Target, a bacterial GntR family transcriptional regulator: MENFSIDERSGVPIWVQLRNRLVYLIQTGRYQPGDQLPTVHEMAVNLNINYNTVNKVYRSMETSGLIMSKRGRGTFVAENPAFDDEDSLESTIDAMMGDFIRQCEELGMTREEIAGRLQDKISRMG

Starting minibinder: SDDAEAARKGTDLYLQAKASDDIDELEDLHDRFFDVWNGYIRRNGLSNLALVSLLDARDNDIVEIIEERKRRAAQ

All structures and changes in binding described here came from a structure prediction model's assessment of each interface, not from measurement.

## Variant 1: D59L

The change D59L sharply decreased predicted affinity relative to the starting design, the first incumbent. In the binder's helix 3, D59 had hydrogen-bonded to target N52 and lain against target K56, forming a salt bridge. Leucine can make neither polar interaction, which probably explains why the variant could not be placed reliably on the target.

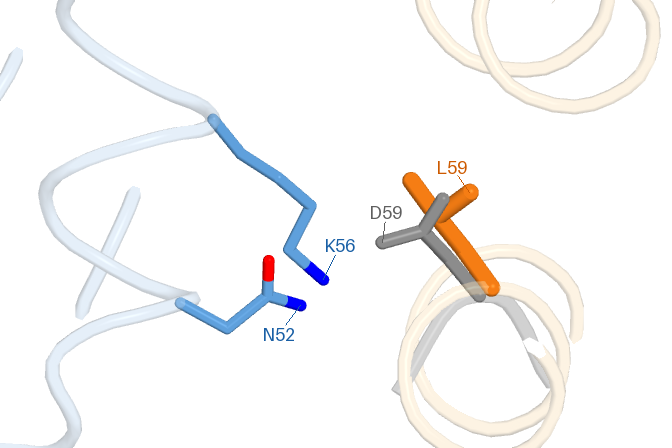
D59L overlaid on the earlier pose beside target N52 and K56, with the old side chain gray, the new one orange and target residues blue. Throughout, dashed lines are the polar contacts of just the one model drawn; the discussion ignores those that don't recur across predictions.

## Variant 2: L46K

With L46K, computed binding went down. The binder's loop residue L46 had rested against target W15 and V16, and a charged lysine presumably suited that hydrophobic patch less well. The variant's pose was uncertain.

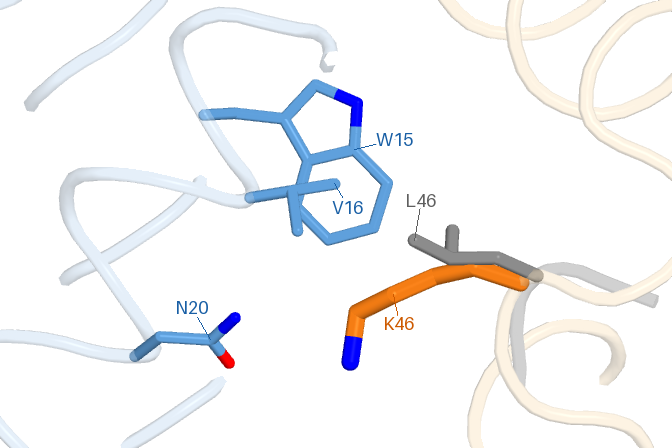
L46K overlaid on the earlier pose, with target W15, V16 and N20.

## Variant 3: D56V

D56V was expected to hurt considerably. Binder D56, in helix 3, had engaged target K56 through a salt bridge and a backbone hydrogen bond. No dependable pose emerged with valine, which lacks the charge and is also a poor helix former.

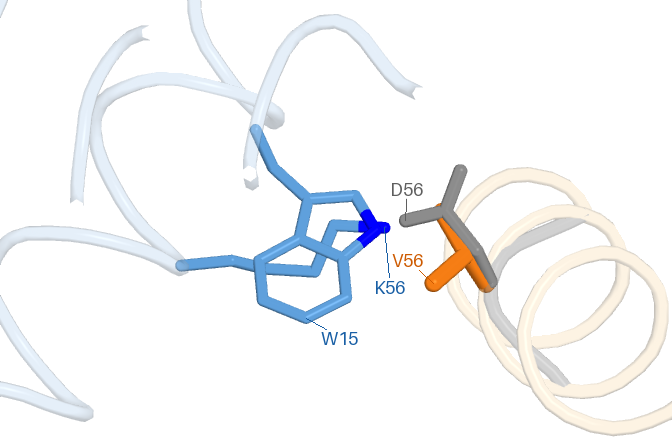
D56V overlaid on the earlier pose, with target W15 and K56.

## Variant 4: F34Y

The F34Y variant was expected to be a much weaker binder. In the binder's helix 2, F34 had nestled against target K56, R59 and S60. Tyrosine adds only a hydroxyl, so the site may have had little room for it, although the pose was too doubtful to confirm this.

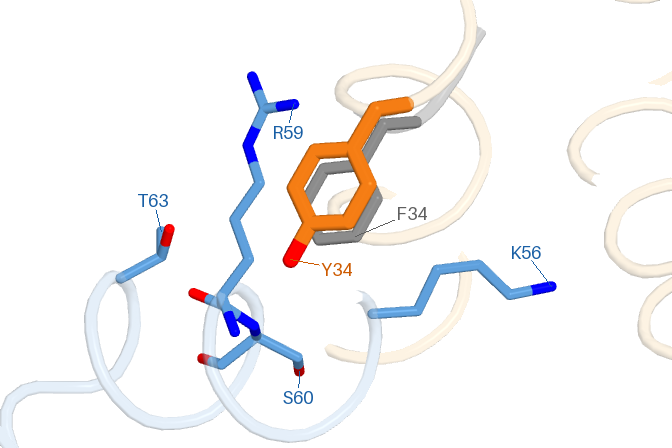
F34Y with target K56, R59, S60 and T63.

## Variant 5: D59Y

Predicted affinity decreased steeply with D59Y, and the model found no convincing placement. Tyrosine, like leucine, removed the binder carboxylate that had joined target N52 and K56. Together the two changes suggested that this position needed a small, negatively charged side chain.

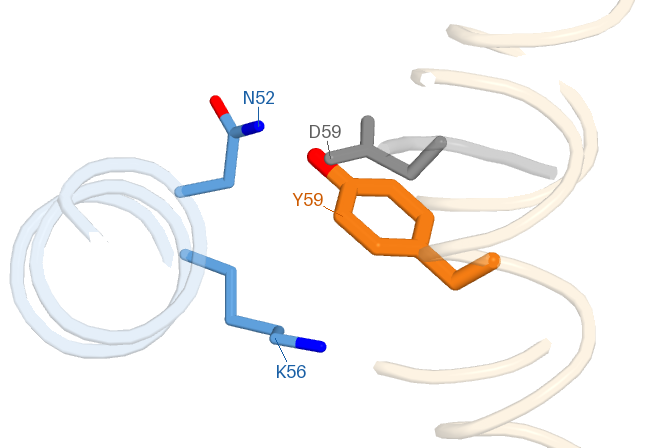
D59Y with target N52 and K56.

## Variant 6: S53N

S53N was expected to help, and the variant became the incumbent. Binder S53, in helix 3, had made no consistent contact, whereas asparagine just reached target P13. Its extra length may have extended the interface, though so faint a contact was only a partial explanation.

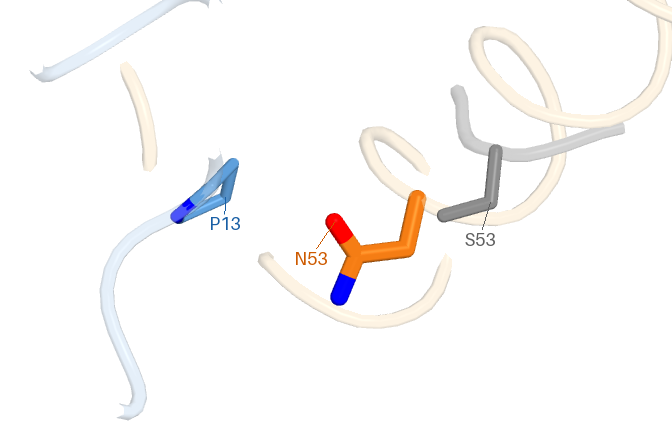
S53N with target P13.

## Variant 7: N38V

Computed binding went down a long way with N38V. Binder N38, in helix 2, had sat against target S60 and hydrogen-bonded to it. Valine's side chain cannot form that bond, a likely reason why the complex was no longer predicted with confidence.

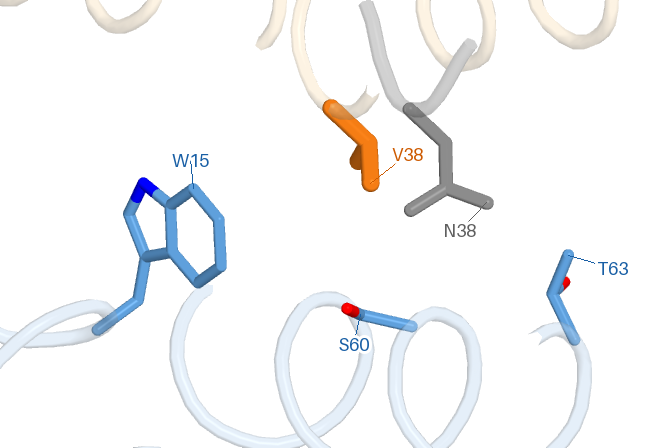
N38V with target W15, S60 and T63.

## Variant 8: V52A

V52A left predicted affinity essentially unchanged and was not kept. At this position in the binder's helix 3, alanine met target W15 as valine had. Binder W37 also gained contact with target S60, and binder N53 settled against target P13, perhaps making up for the smaller side chain.

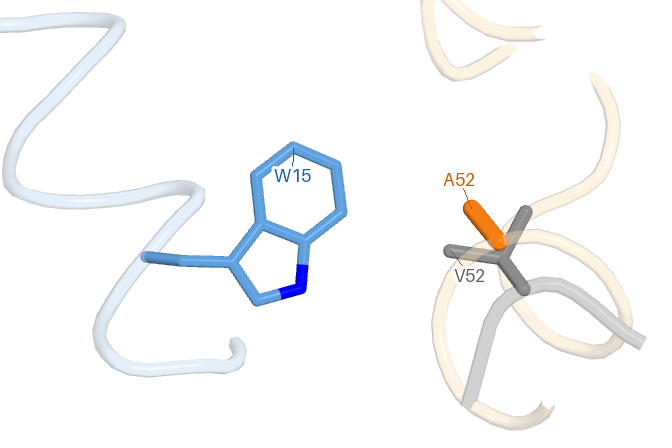
V52A with target W15.

## Variant 9: R42H

R42H was expected to make little difference, so the incumbent stayed. Binder R42, in helix 2, had only grazed target T63, S64 and S88, while histidine hydrogen-bonded to target S64. The new bond apparently did no more than offset the loss of arginine.

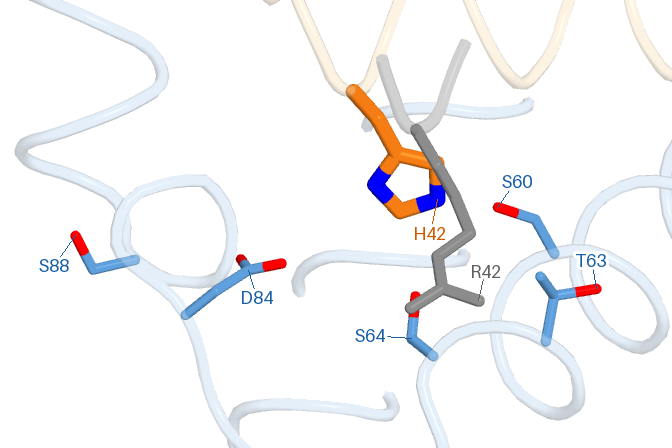
R42H with target S60, T63, S64, D84 and S88.

## Variant 10: D35H

With D35H, computed binding went up, and the change joined S53N in the incumbent. Binder D35, in helix 2, had had no regular partner, and histidine merely brushed target R59. Binder L46 meanwhile lost contact with target T92. These contacts did not account for the gain.

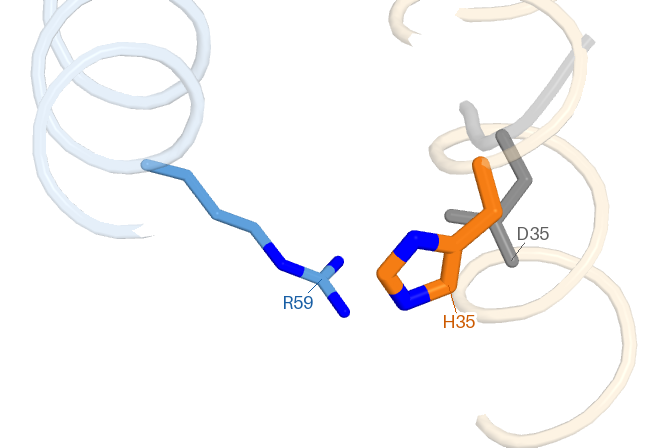
D35H with target R59.

## Variant 11: R42Y

The R42Y variant was expected to be a weaker binder. In the incumbent, binder R42 lay near the like charge of target R19. Tyrosine removed that possible repulsion but found no lasting contact. Since histidine had been tolerated while forming a hydrogen bond, the position may have needed a side chain able to find a polar partner.

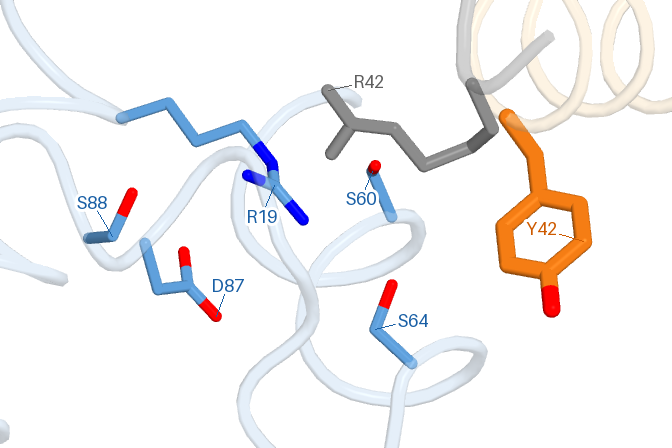
R42Y with target R19, S60, S64, D87 and S88.

## Variant 12: N53A

N53A greatly decreased predicted affinity. Binder N53 had lightly touched target P13, and alanine, like the original serine, made no persistent contact. Asparagine's reach and amide group therefore seemed to matter more than that light touch implied.

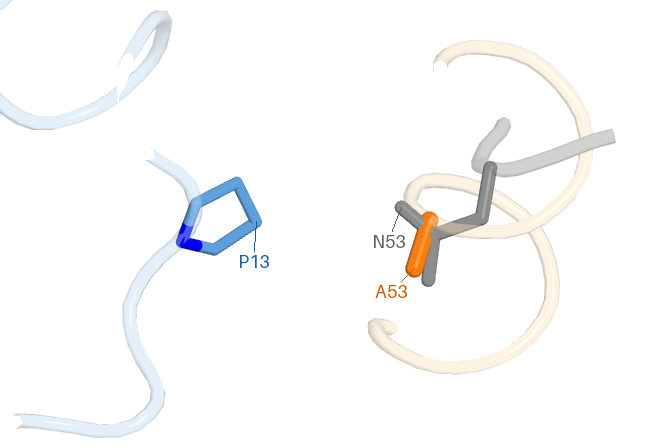
N53A with target P13.

## Variant 13: W37E

Predicted affinity increased with W37E, which was carried forward alongside S53N and D35H. Binder W37, in helix 2, had leaned against target W15 and K56. Glutamate kept the contact with W15 and formed a salt bridge with K56, so pairing with the lysine's charge was plausibly worth more than covering it with a ring.

The interface shifted elsewhere too. Binder L46 gained contact with target V12, and binder V52 with target P13. Binder D59 lost its hydrogen bond to target N52, and binder N60 lost its bonds to target N52 and K56.

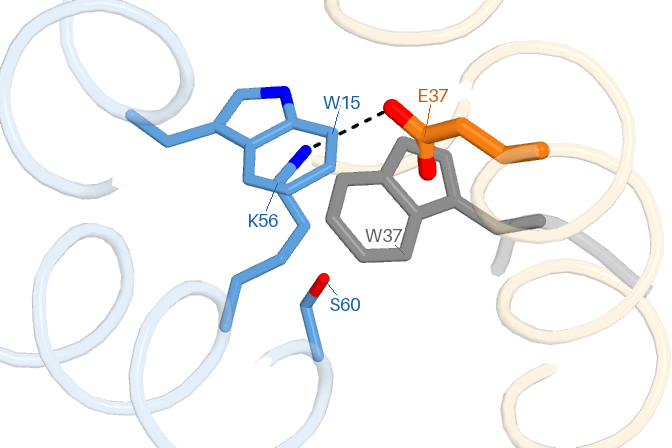
W37E with target W15, K56 and S60.

## Variant 14: N38D

N38D was expected to hurt. Aspartate preserved both the contact and the hydrogen bond with target S60, but binder R42 lost its salt bridges to target D84 and D87, and binder L46 left target V16. The added charge, one helical turn from R42, may have diverted that arginine. With the valine result, this suggested a preference for a polar but neutral residue.

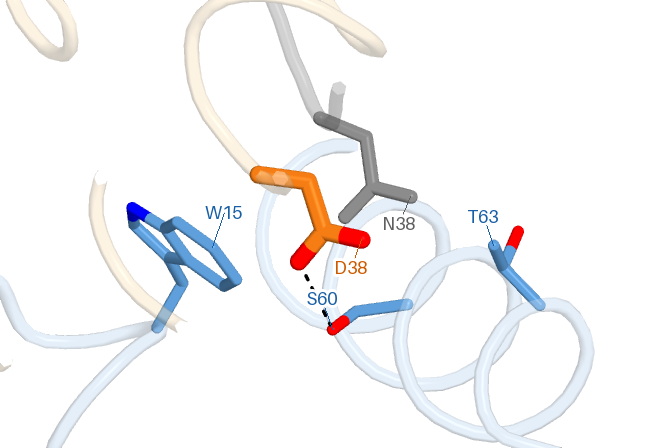
N38D with target W15, S60 and T63.

## Variant 15: I41Y

Computed binding held about level with I41Y, and the incumbent remained. Binder I41, in helix 2, had contacted target W15. Tyrosine did so too, while reaching target V16 and hydrogen-bonding to target N20. Binder D56 gained contact with target W15 as binder E37 lost it. The broader footprint brought no net predicted benefit.

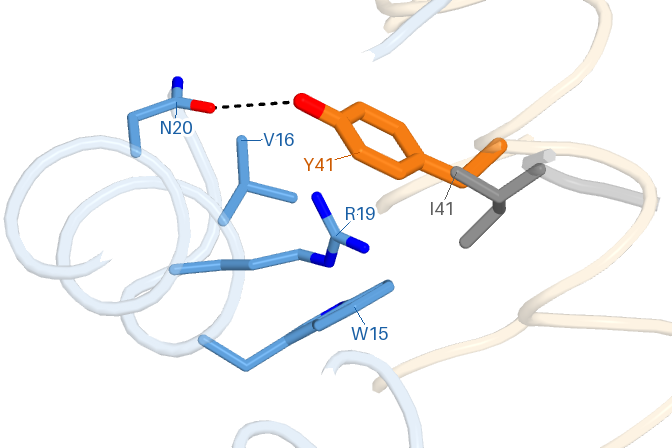
I41Y with target W15, V16, R19 and N20.

## Variant 16: F34E

F34E made computed binding go down sharply. Glutamate formed a salt bridge with target R59 but gave up the phenyl ring's fit against target K56, R59 and S60. Binder D31 lost its own bridge to that arginine, and binder N38 its close packing with target S60. Binder D56 gained contact with target W15 and binder R42 moved away from target R19, evidently without compensating. Taken with F34Y, this pointed to a site suited to an unadorned, nonpolar ring.

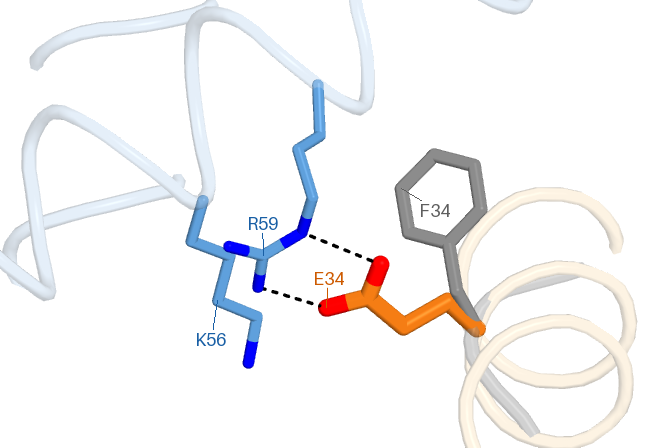
F34E with target K56 and R59, the old binder overlaid on the new pose.

## What the predictions favored

The best design combined D35H, W37E and S53N. Its interface was modelled with confidence, and it was expected to be a much stronger binder than the starting design.

Final sequence: SDDAEAARKGTDLYLQAKASDDIDELEDLHDRFFHVENGYIRRNGLSNLALVNLLDARDNDIVEIIEERKRRAAQ

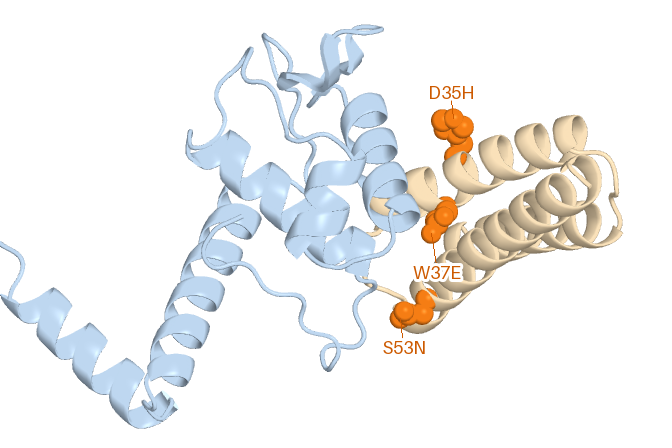
The whole final complex, with the target pale blue, the binder pale orange and the side chains that differ from the start as orange spheres.

The predictions favored surrounding target K56 with acidic side chains at binder positions 37, 56 and 59, while binder D31 paired with target R59. Beside these, they favored phenylalanine at binder position 34 and a neutral hydrogen-bonding residue at 38, facing target S60.

Toward target G11 to V16, the interface was mostly hydrophobic, carried by binder I41, L46, L49 and V52, with some freedom of size at 41 and 52. Asparagine was preferred at binder position 53, where it finally lay against target P13 and hydrogen-bonded to the backbone of target G11. Binder R42 bridged to target D84 and D87, though histidine had served as well in an earlier incumbent. Histidine was favored at binder position 35 for reasons that remained unclear.

The predictions argued against replacing binder D56 or D59 with hydrophobic residues, adding polarity at 34, placing valine or aspartate at 38, and introducing tyrosine at 42, lysine at 46 or alanine at 53. A new salt bridge or hydrogen bond did not by itself raise computed binding, and had to be weighed against the contacts it displaced.